Q: The target is a DUF302 domain-containing protein from Alphaproteobacteria.

Target sequence: MQVIPSSQSFDKLVESLKTAIASHKMGLVTQACGSCGAKAQGYDIPGNFVAGVFRNDFARRLFAIHVPAGIEAPIRFYVTENADGTATLTYRLPSAIFAAYEVPALAPLGTELDEIFTAITKDAVK

Starting minibinder: SLQKEKLLKFLEEFGKEHMPDAPGTREMISLYVKTHPMDTDDDVREFVDWAIDNYPELYGNPKLAKLFREAILGKFRELQ

Computed backbone of the complex, before any changes:
Amino acid sequence: MQVIPSSQSFDKLVESLKTAIASHKMGLVTQACGSCGAKAQGYDIPGNFVAGVFRNDFARRLFAIHVPAGIEAPIRFYVTENADGTATLTYRLPSAIFAAYEVPALAPLGTELDEIFTAITKDAVK
Amino acid sequence: SLQKEKLLKFLEEFGKEHMPDAPGTREMISLYVKTHPMDTDDDVREFVDWAIDNYPELYGNPKLAKLFREAILGKFRELQ
Repeated sequence: MQVIPSSQSFDKLVESLKTAIASHKMGLVTQACGSCGAKAQGYDIPGNFVAGVFRNDFARRLFAIHVPAGIEAPIRFYVTENADGTATLTYRLPSAIFAAYEVPALAPLGTELDEIFTAITKDAVK
Repeated sequence: SLQKEKLLKFLEEFGKEHMPDAPGTREMISLYVKTHPMDTDDDVREFVDWAIDNYPELYGNPKLAKLFREAILGKFRELQ
């Protein structure tokens, strides 16, 4: 579990994350803002946002190696608002996610995705 | 640049007309353009290919995907 604090506000970190995803040519293929949904119904809760990130060429490789691991795509980034008004970025390394399947052929894909997710993280929290 | 700003405005108008119910997709395709060079036909083809491959509003609608490719490349070439 990678847990990276940022001095940015929740809204700014979400914006920076989306920019970083696009700049690294990845797809933001699912998203859910739990705090947005709560606010729309009159509940004010701390910022809460999930981004599902992948790319369809990586998906085809994943399915060709081990279809059951396909449940893990898209891989999620998680942004949460801290009590002091800053935000935290959380994700699991793709290699760690795939290691649980005990399929050695997944390891190179996991390592390649780790580099991309780490680069997105560094750009998002700058 | 002024050319990229005009391309982004065109892209926004295209998205409002053809993908009104997909604001997330429209945001991400704009962010790609903002964060990459759009100086050559190849730059724009790479953008269009990426968008079509990754967003179901495009890969799931071949007629719209074709229109998107033609319209964006056409606008880019007009701005040259």

A: Nothing here has been made or tested; all structures and binding effects are predictions.

Q: Following L31N and Y32W, how does the binder compare with the starting sequence?

A: It is predicted to bind far worse, with no reliable placement on the target. L31 and Y32 normally rest against the target's K18 and K25. A small polar asparagine or bulky tryptophan may suit lysine's greasy stem poorly, but either could be responsible.

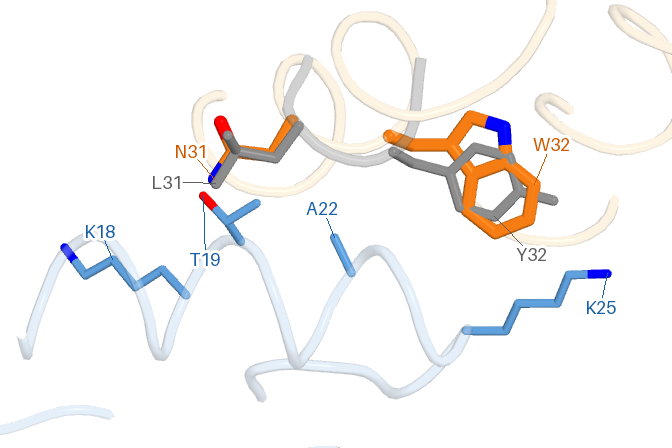
L31N and Y32W near target K18 and K25, with old side chains gray, new ones orange and target residues blue. Dashes in these pictures mark polar contacts in a single prediction; the text follows the consensus of the predictions, so the two can differ.

Q: Do D53G and Y59A improve or worsen binding?

A: They worsen predicted binding greatly. Position 53 loses its salt bridge to target R60 and backbone hydrogen bond to target N56, outweighing, perhaps, any relief from repulsion by target D57. Y59 only grazes N56, though its ring might support the binder's fold.

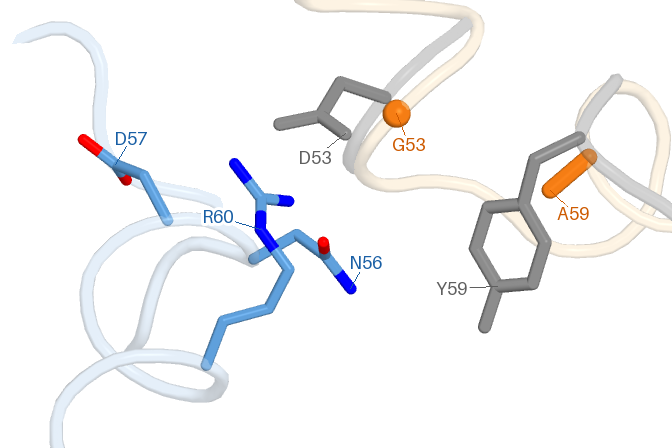
D53G and Y59A beside target N56, D57 and R60.

Q: I29F: keep or toss?

A: Keep; predicted binding improves, and this mutant becomes the parent sequence. Neither residue at this helix 2 position makes steady target contact, and the binder's D53 even loses its salt bridge, so the contacts don't explain the gain.

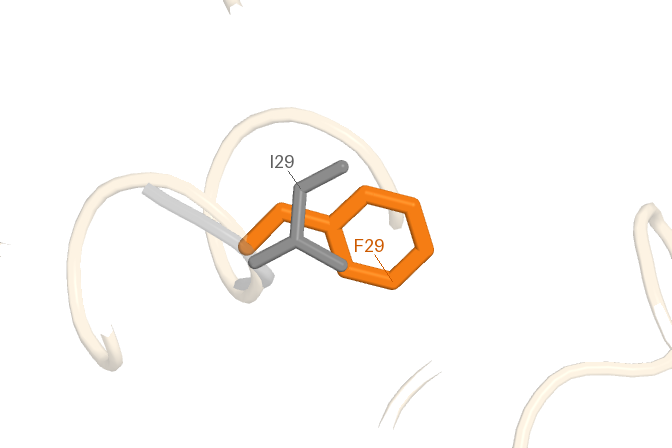
I29F, with no target residue near enough to draw.

Q: Does L31F bring about stronger binding than the parent sequence?

A: No, modelled binding weakens. Phenylalanine keeps leucine's contacts with target K18 and T19 and reaches E15, but the binder's E27 stops packing against K18. The ring may crowd that lysine.

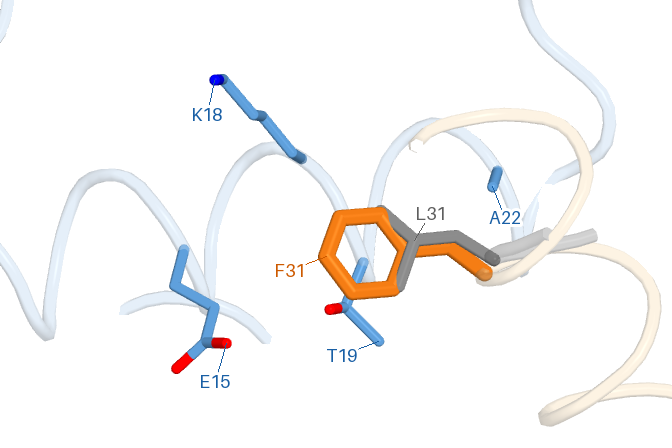
L31F among target E15, K18, T19 and A22.

Q: I'm worried E27R with Y59R might wreck binding. Should I be?

A: Yes, binding is predicted to worsen sharply. E27, on helix 2, packs against target K18 and forms a salt bridge with it; arginine pairs with target E15 instead. That may be a poor trade, though replacing Y59 could also contribute, even with its faint contact retained.

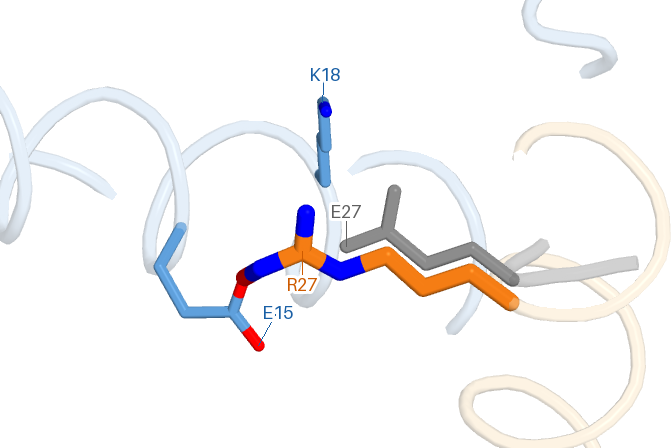
E27R near target E15 and K18.

Q: Is binding worse or better with E46K and N54V?

A: Much worse, in the prediction. Both sit on helix 3. Lysine forfeits E46's salt bridge to target K25. Valine's side chain cannot replace N54's hydrogen bond to the target's N56 backbone, and only brushes R55, which asparagine packs against. The binder's M28 also slips off target K18.

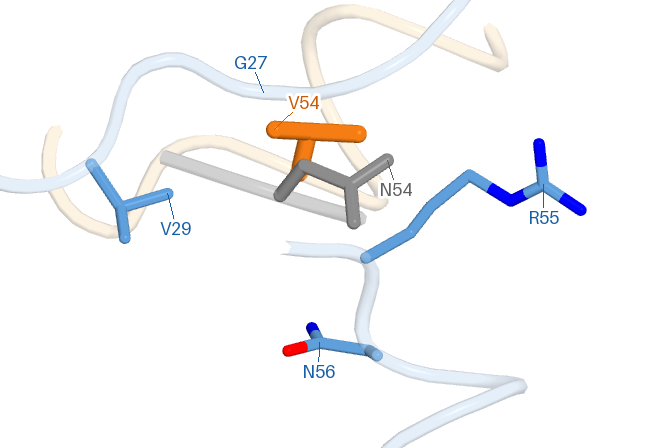
N54V near target G27, V29, R55 and N56.

Q: How does the binder compare with the parent sequence after L31F and H36R?

A: It is expected to bind far worse. E27 again loses its packing on target K18. In the loop after helix 2, arginine preserves histidine's contacts with target S23 and K25 but brings positive charge near that lysine. Repulsion plausibly adds to the cost of L31F.

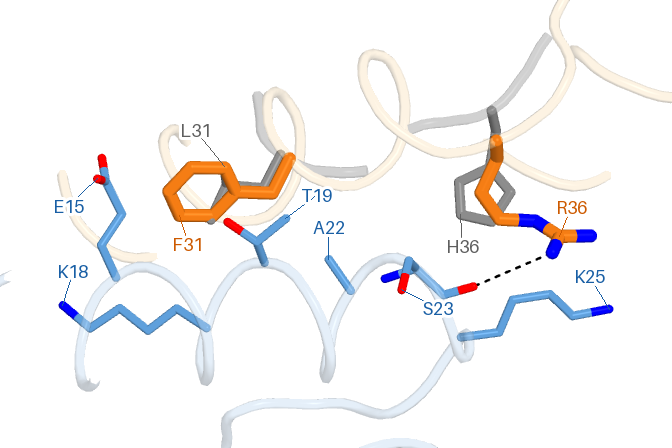
H36R and L31F along target K18, T19, S23 and K25.

Q: Can you tell me whether E46S improves or worsens binding?

A: It worsens predicted binding. Short, neutral serine loses the salt bridge to target K25 and gains nothing. This lone mutation suggests the charge pair matters.

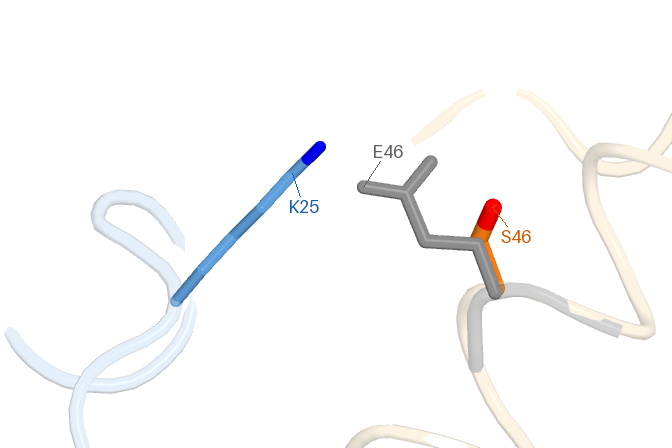
E46S beside target K25.

Q: M28D with G74E: keep or toss?

A: Toss; predicted binding falls steeply, and the complex becomes uncertain. M28, on helix 2, nestles among target K18, I21, A22 and L28, a largely hydrophobic patch where burying aspartate should be costly. G74, on helix 5, has no steady target contact, and its share is unknown.

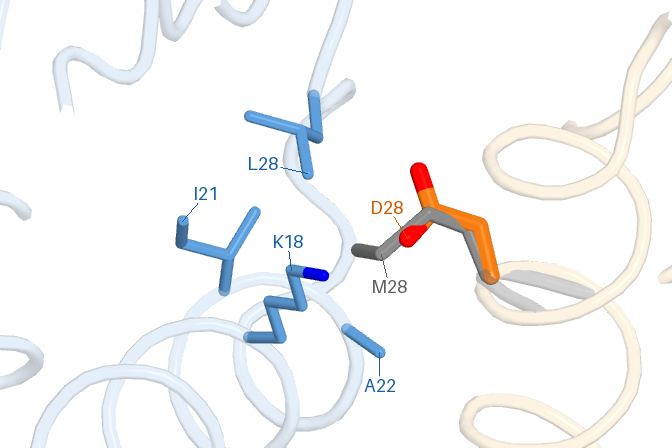
M28D overlaid on the earlier design's pose, among target K18, I21, A22 and L28.

Q: Does M28A strengthen binding?

A: No, computed binding is much weaker. Alanine only skims target A22, leaving methionine's patch uncovered. Being nonpolar is apparently insufficient without reach.

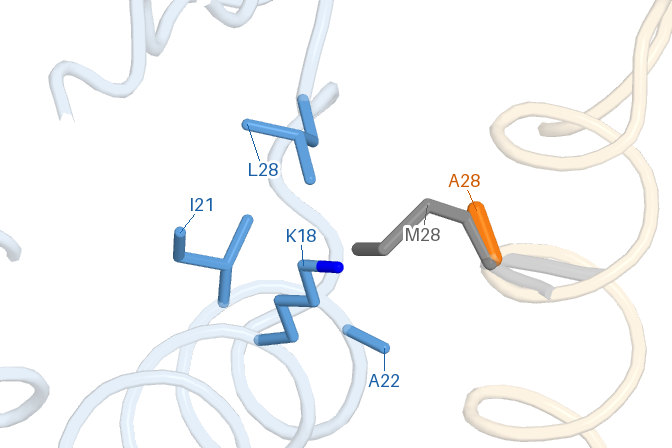
M28A facing target K18, I21, A22 and L28.

Q: Should I worry about E46R with Y55R?

A: Yes, binding is predicted to be far worse, with no dependable docked arrangement. E46R swaps attraction to target K25 for likely repulsion. Y55, in the loop after helix 3, lies against target G27 and hydrogen-bonds to the L28 backbone, a fit flexible arginine may not reproduce.

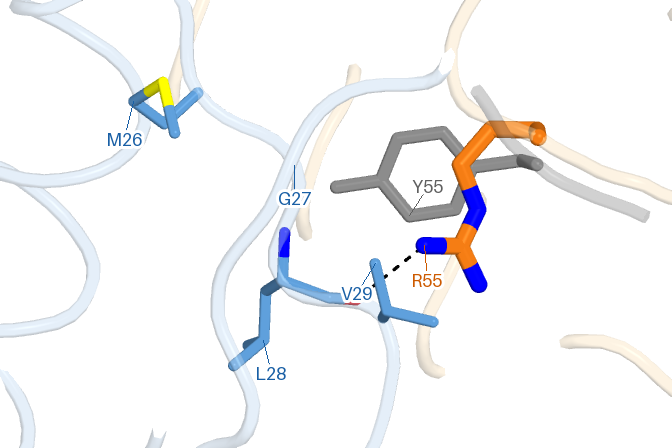
Y55R beside target M26, G27, L28 and V29.

Q: Is binding worse or better with T35A and Y59Q?

A: Far worse, as modelled. Alanine, on helix 2, still packs against target S23, and glutamine still grazes target N56, but E27 loses its packing and D53 its backbone hydrogen bond. Every mutant replacing Y59 fares badly, hinting at a structural role, though none isolates it.

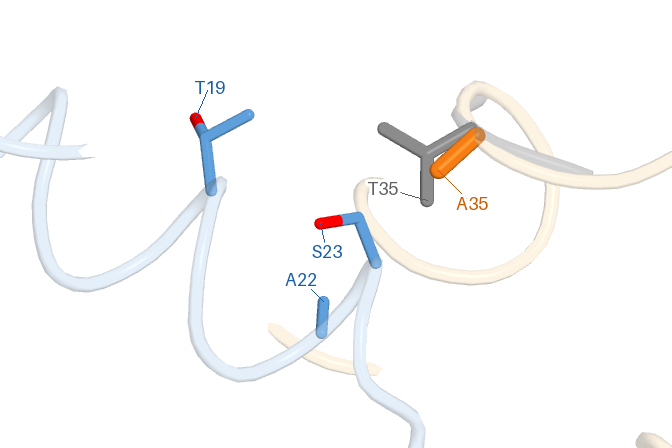
T35A near target T19, A22 and S23.

Q: Following H36N and P56E, how does the binder compare?

A: It is predicted to bind better, so both join the parent sequence. Asparagine hydrogen-bonds to the target's backbone at A22 instead of S23 and still lies against K25, which the binder's E46 now packs on too. A compact, neutral residue may suit this spot, although P56E, on helix 4 without steady target contact, could contribute.

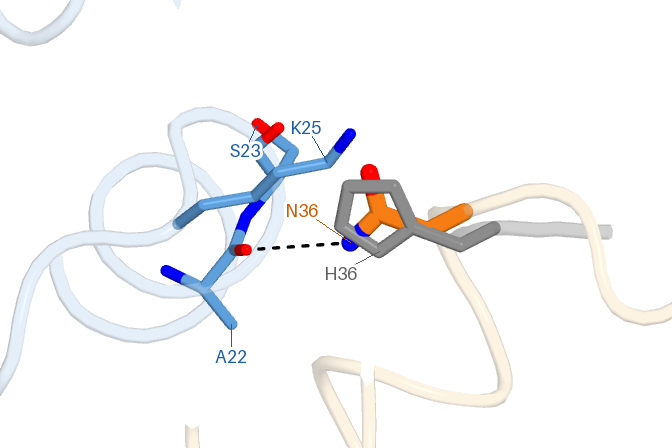
H36N beside target A22, S23 and K25.

Q: Does L31W improve or worsen binding?

A: It worsens predicted binding severely, leaving no trustworthy bound pose. Leucine rests on target K18, and with phenylalanine also unfavorable, large rings probably overfill this space.

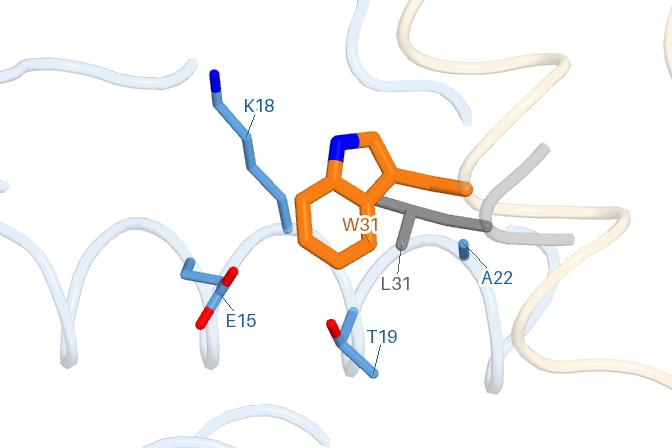
L31W near target E15, K18, T19 and A22.

Q: T35K with E46Y: keep or toss?

A: Toss; expected binding drops heavily, and the binder's placement is unresolved. Tyrosine cannot replace E46's salt bridge to target K25, while a long, charged lysine may not fit where threonine meets target S23.

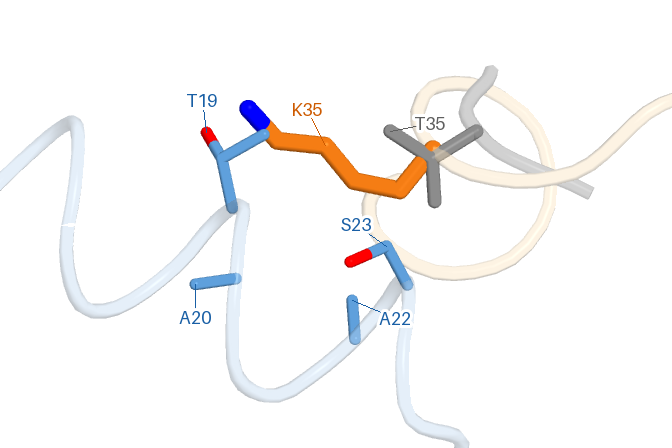
T35K overlaid on the earlier design's pose, near target A22 and S23.

Q: Do M28L and N54T give stronger binding?

A: No, predicted binding weakens greatly. Of methionine's partners, branched leucine keeps only target L28. Threonine loses N54's hydrogen bond to the target backbone, and the binder's E27 separates from target K18. Shape seems to matter, though the mutations' effects can't be separated.

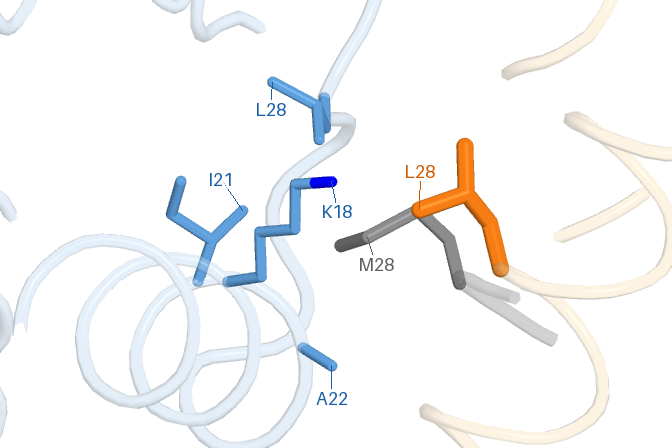
M28L among target K18, I21, A22 and L28.

Q: Might E13A and D41E wreck binding?

A: No, they are predicted to enhance it, and both enter the parent sequence. These positions, on helices 1 and 3, have no steady target contact before or after. Alanine and glutamate are good helix formers and might steady the binder, but the contacts offer no explanation.

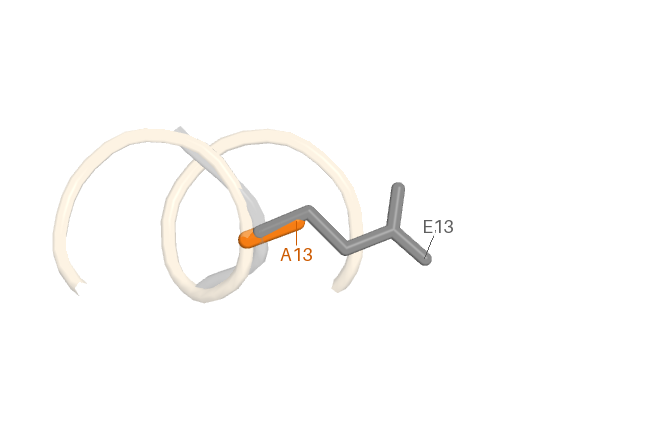
E13A, with no target residue close enough to draw.

Q: Is binding worse or better with Y32Q and E46K?

A: Predicted to be much worse. Target K25 loses both the tyrosine ring along its stem and the glutamate at its tip. The binder's N36 gains a hydrogen bond to it, apparently too little compensation, while M28, L31 and T35 all shed contacts.

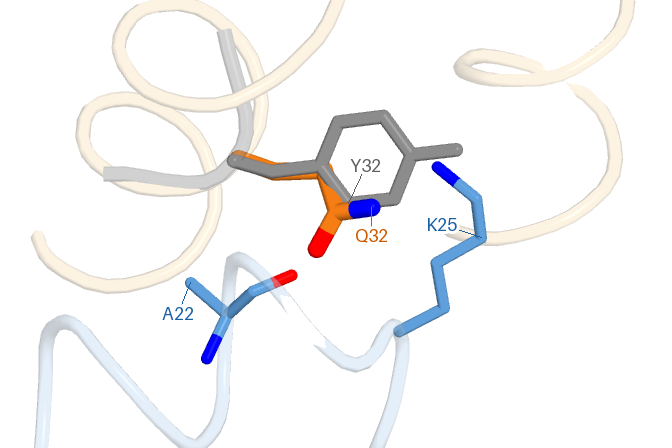
Y32Q near target A22 and K25.

Q: How does the binder compare with the parent sequence following D53G and N54Q?

A: It is predicted to bind worse. Glutamine preserves N54's contacts with target R55 and N56. Glycine keeps the backbone hydrogen bond but drops the salt bridge to target R60, which the parent sequence has regained, and the binder's T35 loses its hydrogen bond to target S23. The retained amide may be why this does less harm than mutants carrying valine or threonine there.

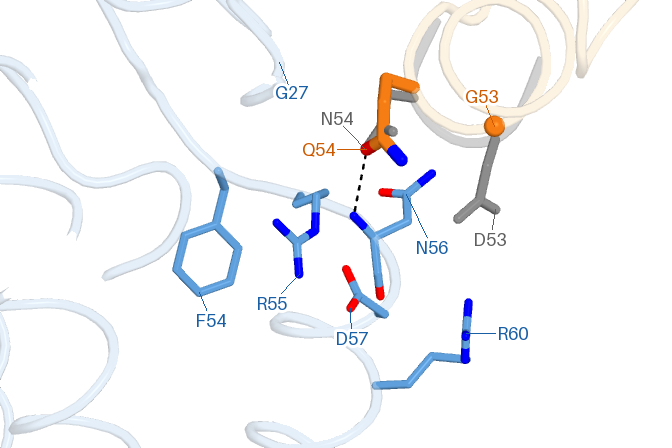
N54Q and D53G near target R55, N56, D57 and R60.

Q: Which design is best overall?

A: The one combining I29F, H36N, P56E, E13A and D41E. It is predicted to bind far better than the start, with a confidently modelled interface.

Its sequence: SLQKEKLLKFLEAFGKEHMPDAPGTREMFSLYVKTNPMDTEDDVREFVDWAIDNYEELYGNPKLAKLFREAILGKFRELQ

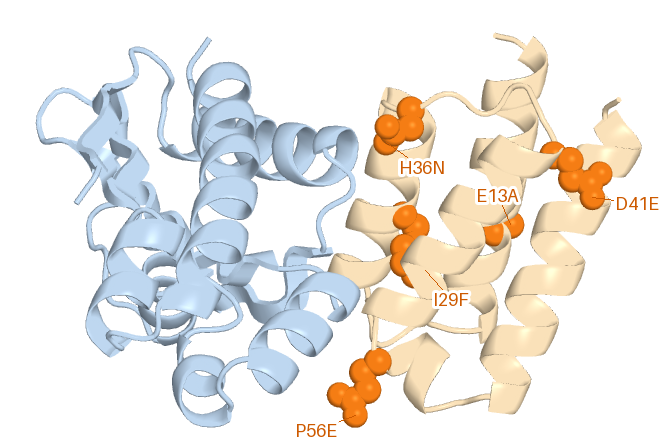
The final complex, target pale blue and binder pale orange, with side chains that differ from the start as orange spheres.

Q: What does this target want from a binder?

A: The predictions favor a long, flexible, hydrophobic methionine at binder position 28, covering target K18, I21, A22 and L28, with a modestly sized leucine at 31. They favor acidic partners for the target's positive charges: E27 for K18, E46 for K25 and, less certainly, D53 for R60.

Target K25 is also surrounded by the binder's Y32, N36 and W50. Hydrogen bonds to the target's backbone come from binder T35, N36, W50, D53, N54 and Y55, so polar groups with the appropriate reach appear valuable, including an amide at 54.

The predictions discourage shrinking position 28, large rings at 31 and removing the acid at 46. From paired mutations only, they also argue against charge at 28, positive residues near the target's lysines and replacing the tyrosines at 32, 55 or 59.